Client: An isoleucine on one of the target's strands is touched by both the framework and CDR3 of my nanobody. The target is bacterial large ribosomal subunit protein bL21: MYIVFEKDGFQYVADKGDVLKLQKIDVPEGEKIIIDKVLLLKDNDNVEIGKPYIEGVKLEAEVVEHGHDPTIIVYKYKRRKNYRRKKGHRQLYTRVKITNVLREE

My starting nanobody is: EVQLVESGGGQVETGGSLRLSCQASGSTGSILLMAWFRQRPGKEREFVATILIGLGETTYGSSVKGRFTISRDNAKSTVYLQMNSLKPEDTAVYYCYANARPDFSWGQGTQVTVSS

Co-folded model of the target and the binder:
Amino acid sequence: MYIVFEKDGFQYVADKGDVLKLQKIDVPEGEKIIIDKVLLLKDNDNVEIGKPYIEGVKLEAEVVEHGHDPTIIVYKYKRRKNYRRKKGHRQLYTRVKITNVLREE
Amino acid sequence: EVQLVESGGGQVETGGSLRLSCQASGSTGSILLMAWFRQRPGKEREFVATILIGLGETTYGSSVKGRFTISRDNAKSTVYLQMNSLKPEDTAVYYCYANARPDFSWGQGTQVTVSS
């Protein structure tokens, strides 16, 4: 299942069960988060496209780890101005696993 | 608000090619993705292709995969649909669609007719 979602101003592409690096989220490891800004779901020929987000659809993800990189992380969006990073500034991240697609009545 | 204008529709023989264009105007910096849909006679509007504006990633409906290519002009808010190996069943009104935070937009549609 092909999934496009937005979290904290960044756009991501994933399959169900993927582990992704997101911007830091203040949720303990092993706990779950809900991603409520889903732009597109594609399961073979069953396509749902958001207006701009799909109504009644959310993603469940499990927090796998928190960390930081010593290098600049490549950004996955293009509408913001250039970022300049000071020497020694760390990029904080939260790694999550997409566990489920939740549908609401 | 984003406005979308399609162009490039027309009549073509089976096996032929057409290139559709969709030009976006207005608040184009808010666009997250653009897509093509089509509505065949007597059918509901169906998905054709999408392109993510940030990531540039594309995906296609199974009936057009390998024959159609969606692309984007990096310098302009324009997306294209290159349609090759056209079949009579590709006859439809083709609509451009954009997700643009906090809203969305459809274009007016452009007619594509593929003759036998």

Consultant: That is target Ile49, which meets binder Phe37 and Tyr97. Every structure and outcome here is computed, so calling a design better or poorer reflects a modelled interface and no measurement. Numbering is sequential along each chain, with no antibody scheme. Mutations are always in the binder, and each design is compared with the running best, initially your starting sequence.

Client: What does P102V do? That CDR3 proline only grazes target Pro52.

Consultant: The design ranks lower, and no reliable pose emerges. With so little direct contact, the proline may matter by holding the loop's shape.

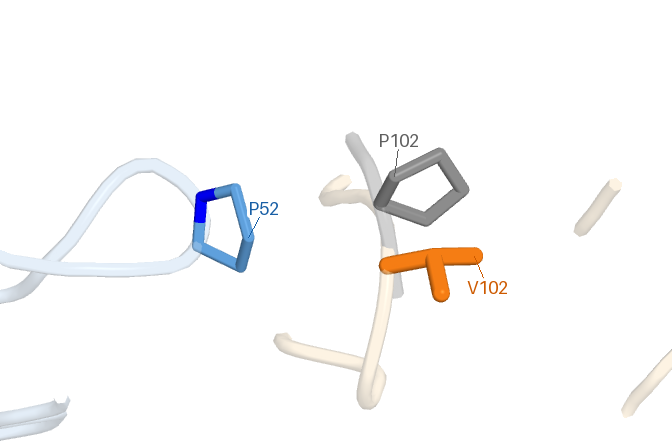
P102V beside target Pro52, with the old side chain gray, the new one orange and target residues blue, as in all close-ups. Throughout, dashed lines are the polar contacts of just the one model drawn; the description keeps to bonds found in a majority of the models.

Client: What about G29R, L32V, R101W and P102G together? Gly29 has no steady contact, Leu32 rests on target Leu39 and hydrogen-bonds through its backbone to target Gln11, Arg101 forms a salt bridge with target Glu6, and Pro102 is as before.

Consultant: This is a poorer predicted binder, and its placement is uncertain. Tryptophan cannot form that salt bridge, but four simultaneous mutations leave the cause open.

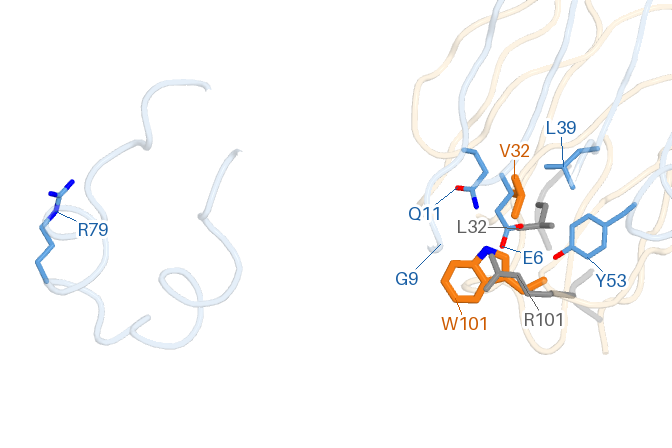
R101W and L32V, with target Glu6, Gln11, Leu39 and Tyr53.

Client: And A35K, T50V, L52W and Y97F? On the target, Ala35 brushes Ile49, Thr50 brushes Leu40, Leu52 lies against Val4 and Gln11, and Tyr97 contacts Ile49 while hydrogen-bonding to the Gly50 backbone.

Consultant: They rank far lower, without a dependable pose. Added charge and bulk near hydrophobic residues could be responsible, as could losing the tyrosine hydroxyl.

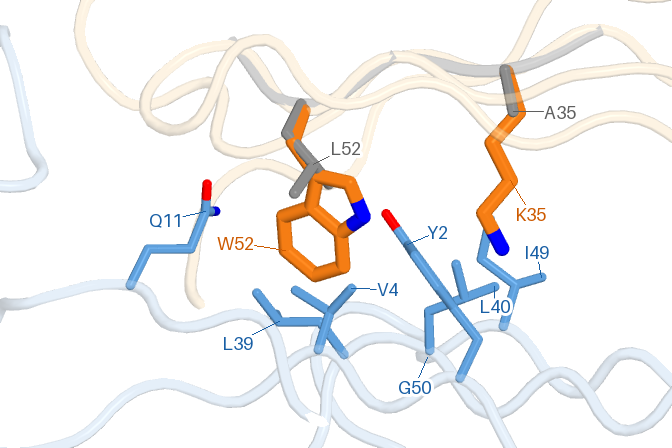
L52W and A35K laid onto the earlier design's pose, with target Val4, Gln11, Leu40 and Ile49.

Client: How does F104S fare? That CDR3 phenylalanine leans on target Lys51.

Consultant: It is a far better predicted binder and becomes the running best. Serine still touches target Lys51, so the contacts don't explain the gain. Perhaps a large hydrophobic ring is a poor fit beside that flexible, charged side chain.

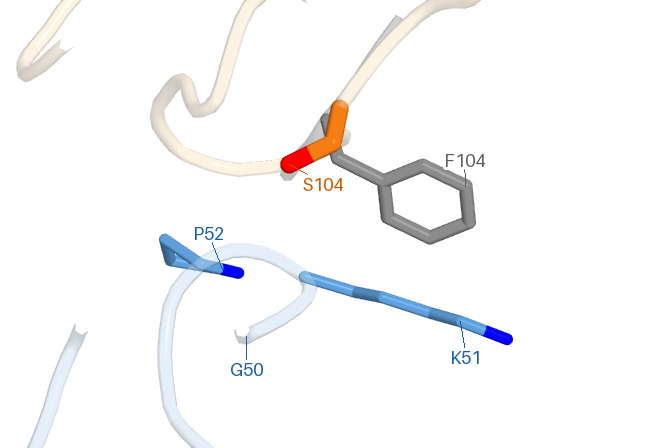
F104S, with target Gly50, Lys51 and Pro52.

Client: Suppose we add L55F, A100G, R101V and S104T. On the target, Leu55 contacts Gln11, Ala100 skims Pro52, Arg101 pairs with Glu6 and now hydrogen-bonds to Tyr53, and Ser104 meets Lys51.

Consultant: That design ranks far lower. Phe55 hardly reaches target Gln11, though binder Leu32 now nestles against it, and Gly100 has no steady partner. Val101 rests on target Pro52 and Tyr53, and Thr104 on target Lys51 and Pro52. The lost salt bridge and hydrogen bond may contribute, but neither is tested alone.

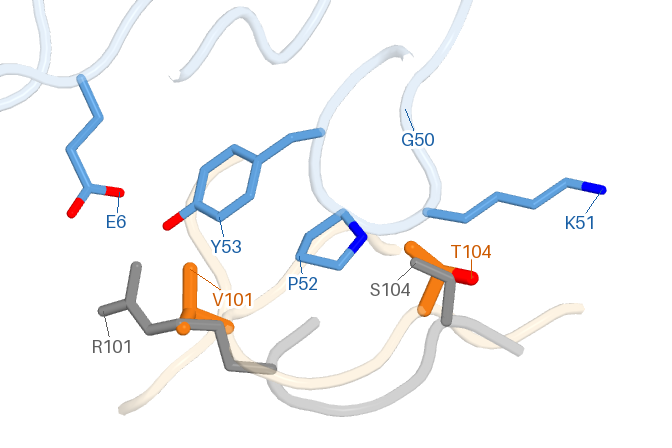
R101V and S104T, with target Glu6, Lys51, Pro52 and Tyr53.

Client: What happens with L33G? This CDR1 leucine sits against target Ile49.

Consultant: The result is a much poorer predicted binder with no settled pose. Glycine probably leaves a hydrophobic gap and may also loosen the loop.

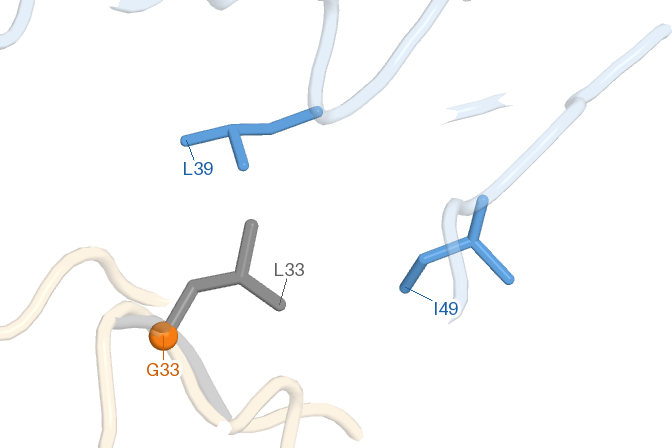
L33G laid onto the earlier design's pose, with target Leu39 and Ile49.

Client: And S104Y, replacing the serine that touches target Lys51?

Consultant: It ranks lower. Tyrosine keeps that contact, yet like phenylalanine it trails serine, which suggests that an aromatic ring is unhelpful here even with a hydroxyl.

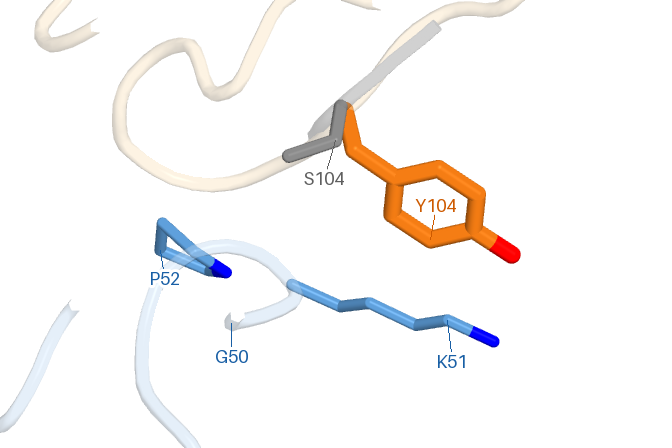
S104Y, with target Gly50, Lys51 and Pro52.

Client: What of N99H? In CDR3, Asn99 hydrogen-bonds to the backbone of target Gly50 and Pro52, and also presses on that proline.

Consultant: Histidine makes a far poorer predicted binder, which cannot be placed with confidence. Its ring may be too large to sit so close to the target backbone.

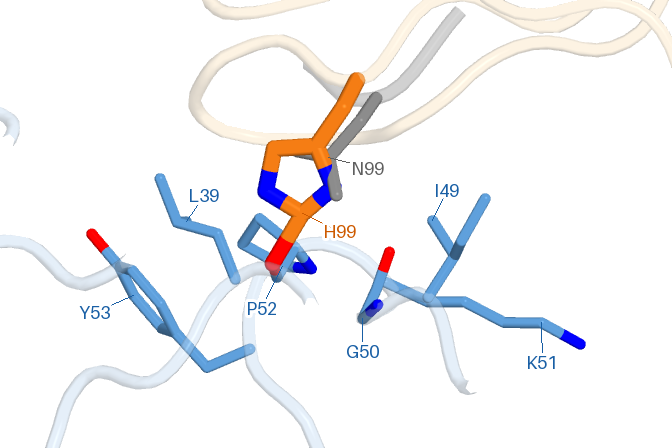
N99H, with target Ile49, Gly50, Pro52 and Tyr53.

Client: And N99V, replacing the same hydrogen-bonding asparagine?

Consultant: This one ranks higher and is carried forward with Ser104. Valine gives up the side-chain hydrogen bonds but fits against target Ile49, Gly50 and Pro52. Compact hydrophobic packing seems to be worth more here than those polar contacts.

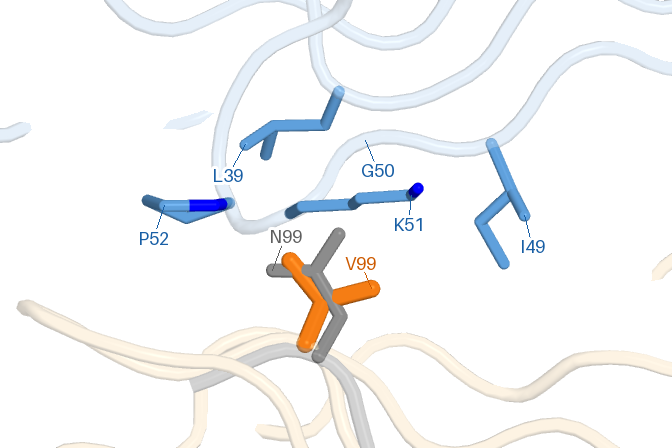
N99V, with target Ile49, Gly50 and Pro52.

Client: How about A100L next door? The alanine makes only glancing contact with target Pro52.

Consultant: It is a poorer predicted binder. Leucine gets no better hold on that proline, and binder Val99 loses target Gly50. The extra hydrophobic surface probably finds nothing to cover.

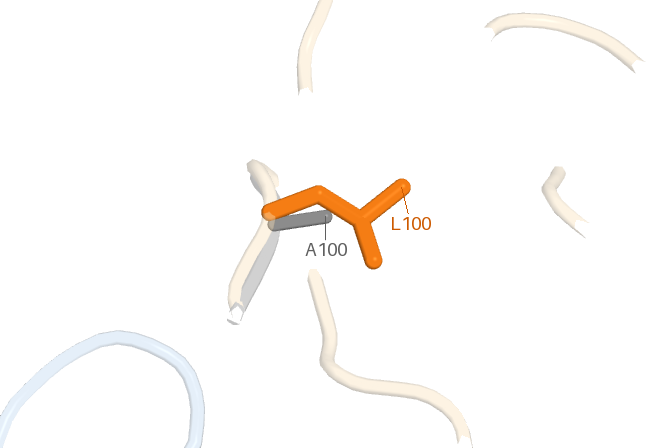
A100L, with no target residue close enough to be drawn.

Client: What does S104T do by itself, where serine meets target Lys51?

Consultant: The design ranks far lower, although threonine adds just a methyl group and still meets that lysine. The contacts offer no explanation. Branching close to the backbone might disturb the loop.

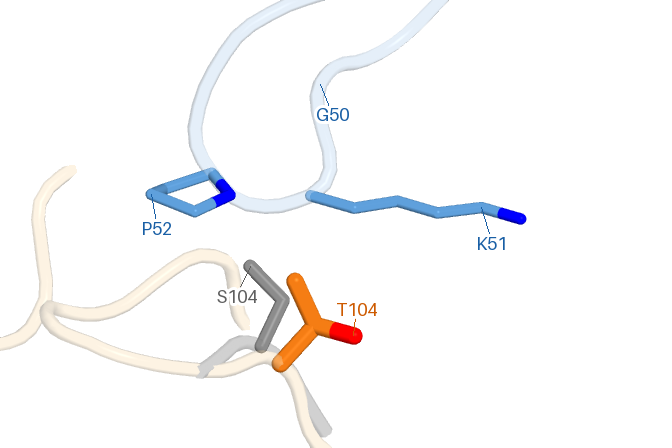
S104T, with target Gly50, Lys51 and Pro52.

Client: Consider L33F, E57A, V99L and P102L. On the target, Leu33 contacts Ile49, Glu57 lies on Val13, Val99 covers Ile49, Gly50 and Pro52, and Pro102 grazes Lys51 and Pro52.

Consultant: Together they give a much poorer predicted binder and no trustworthy pose. Enlarging two side chains beside target Ile49 could crowd it, but the proline and glutamate go too, so the blame cannot be assigned.

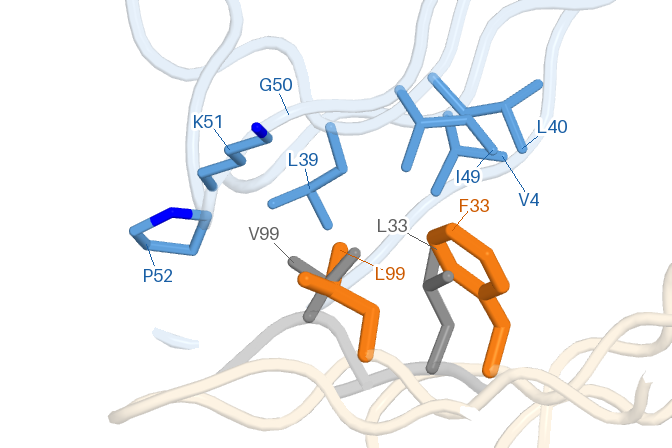
V99L and L33F, with target Leu39, Leu40, Ile49 and Pro52.

Client: And P102G alone, given that proline's light contact with target Lys51 and Pro52?

Consultant: It ranks far lower. Glycine still skims target Pro52, while binder Val99 slips off target Gly50. Since valine also fails to replace this proline, its constraint on the backbone probably helps position CDR3.

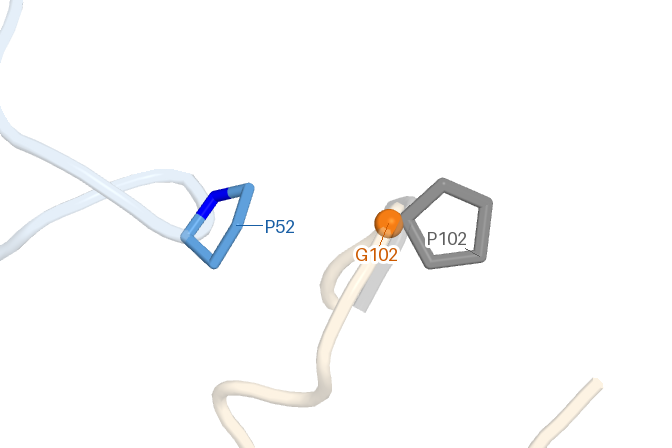
P102G beside target Pro52.

Client: What about L52D in CDR2? In the running best, that leucine rests on target Val4.

Consultant: Aspartate yields a far poorer predicted binder, with an unresolved pose. Burying a charge against a valine is likely to be costly.

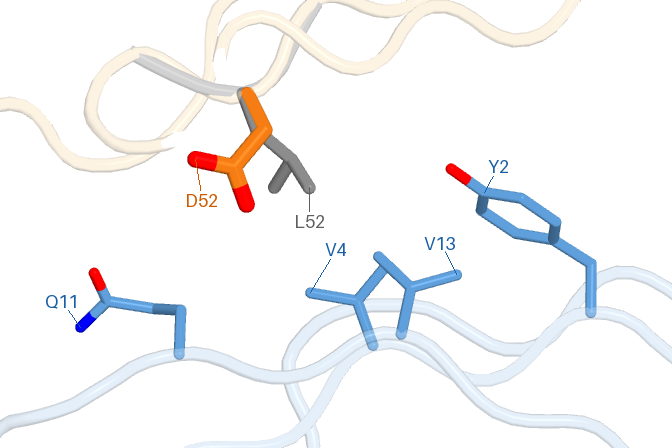
L52D laid onto the earlier design's pose, with target Tyr2, Val4, Gln11 and Val13.

Client: How does Y97W compare? The tyrosine contacts target Ile49 and hydrogen-bonds to the backbone of target Gly50.

Consultant: It ranks much lower. Tryptophan reaches target Ile49 and Lys51, and binder Thr50 gains target Leu40, but the hydrogen bond disappears. Tyrosine seems to supply both a ring that fits and a well-placed hydroxyl.

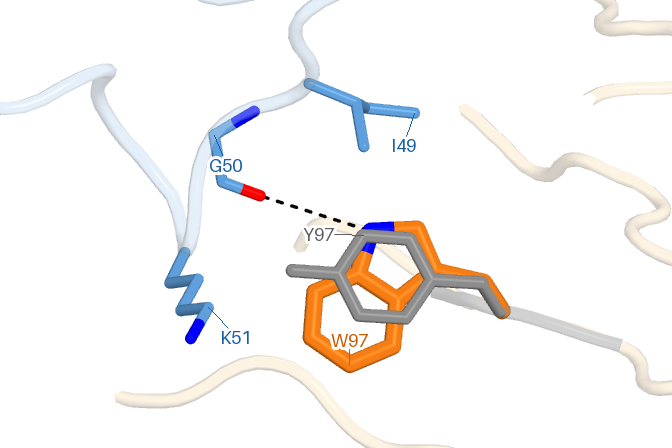
Y97W, with target Ile49, Gly50 and Lys51.

Client: What about G54S, E57M, A100S and R101K? Gly54 has no steady partner. On the target, Glu57 lies on Val13, Ala100 brushes Pro52, and Arg101 pairs with Glu6, touches Pro52 and hydrogen-bonds to Tyr53.

Consultant: This is a better predicted binder, and all four mutations join the running best. Ser54 adds a hydrogen bond to target Gln11, Met57 covers target Val13, Ser100 still only brushes the proline, and Lys101 keeps the salt bridge and hydrogen bond. Elsewhere, binder Leu33 trades target Ile49 for Leu40, binder Thr50 also gains that leucine, binder Leu52 regains target Gln11, and binder Val99 loses target Gly50. The new hydrogen bond and a hydrophobic partner for the valine are plausible benefits, though no mutation can be credited individually.

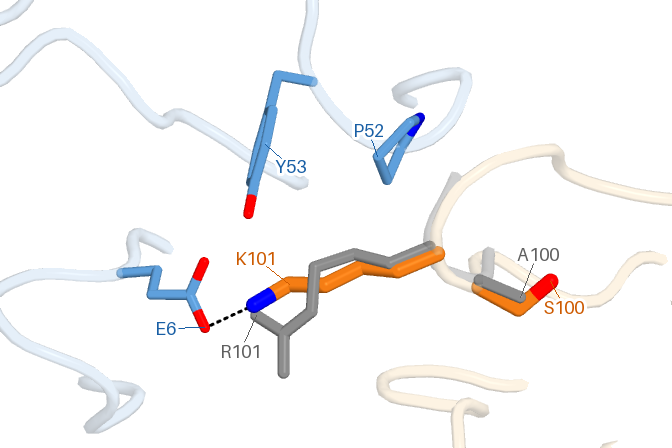
R101K and A100S, with target Glu6, Pro52 and Tyr53.

Client: And S100N, where serine scarcely reaches target Pro52?

Consultant: It ranks about the same, so serine stays. Asparagine is just as peripheral, and binder Lys101 loses its hydrogen bond to target Tyr53. That bond may be dispensable, and this position seems to accept a modest polar side chain.

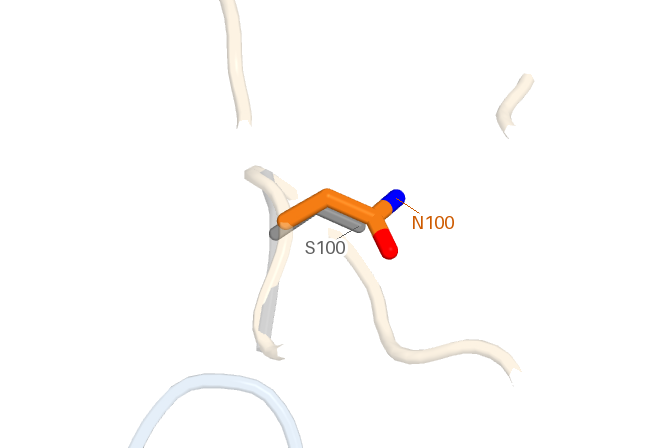
S100N, with no target residue near enough to be drawn.

Client: What does L33K do? The leucine now lies against target Val4 and Leu40.

Consultant: Lysine makes it a far poorer predicted binder, lacking a reliable pose. A charge probably suits that hydrophobic patch badly. Taken with the glycine result, this suggests the position needs nonpolar bulk.

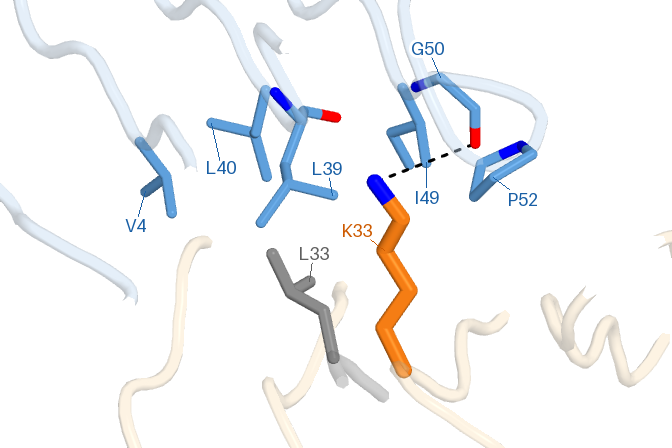
L33K, with target Val4, Leu39, Leu40 and Ile49.

Client: And L52F, where leucine contacts target Val4 and Gln11?

Consultant: That design ranks far lower. Phenylalanine keeps target Val4 but exchanges Gln11 for Leu40. Binder Leu33 and Thr50 both lose target Leu40, and binder Leu32 loses target Leu39, while Leu33 returns to target Ile49 and binder Leu55 picks up target Gln11. The ring appears to displace its neighbors, so being hydrophobic is probably not enough without the right shape.

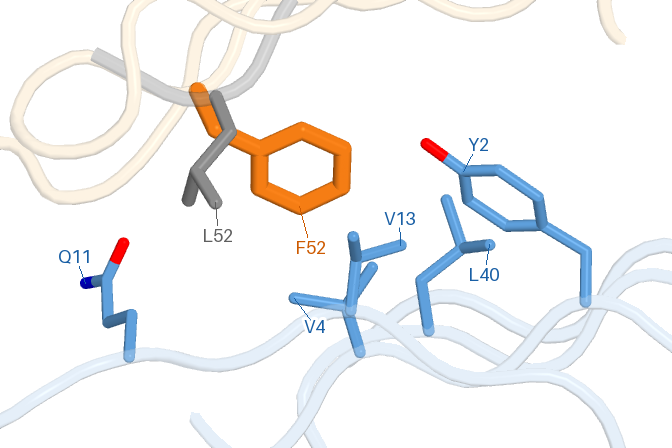
L52F, with target Val4, Gln11, Val13 and Leu40.

Client: Which design is best overall?

Consultant: The one carrying G54S, E57M, N99V, A100S, R101K and F104S. It is a far better predicted binder than the start, with a confidently modelled interface. Its sequence is: EVQLVESGGGQVETGGSLRLSCQASGSTGSILLMAWFRQRPGKEREFVATILISLGMTTYGSSVKGRFTISRDNAKSTVYLQMNSLKPEDTAVYYCYAVSKPDSSWGQGTQVTVSS

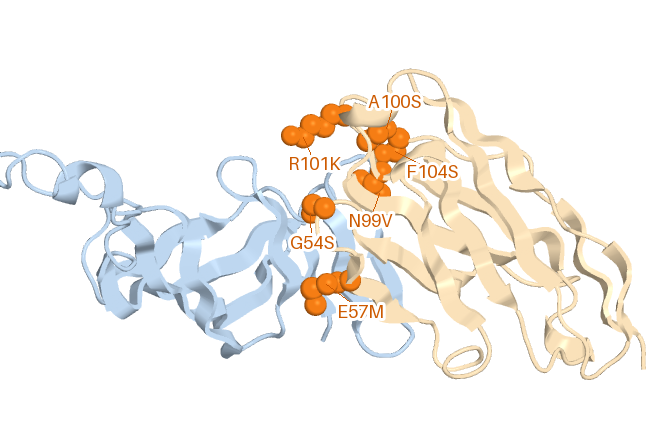
The whole final complex, with the target pale blue, the binder pale orange and the side chains that differ from the start as orange spheres.

Client: So what does this target want from a binder?

Consultant: The predictions favor closely fitted hydrophobic side chains over its strands: leucines at binder positions 33 and 52 against target Val4, with Leu33 also on target Leu40, and Tyr97 and a compact Val99 around target Ile49. They also favor tyrosine's hydrogen bond to target Gly50, proline at binder position 102, and serine at 104 beside target Lys51.

A positive residue at binder position 101 facing target Glu6, Ser54 by target Gln11 and Met57 on target Val13 belong to the best design, but were only changed in groups. The framework contacts persist untested: binder Phe37 on target Ile49, Phe47 on target Lys42 and Val47, and hydrogen bonds from binder Tyr60 and Ser62 to target Lys42 and Asp45.

In the binder, the predictions argue against charge at 33 or 52, glycine at 33 or 102, added bulk in the form of Phe52, Trp97, His99 or Leu100, and an aromatic residue or even threonine at 104.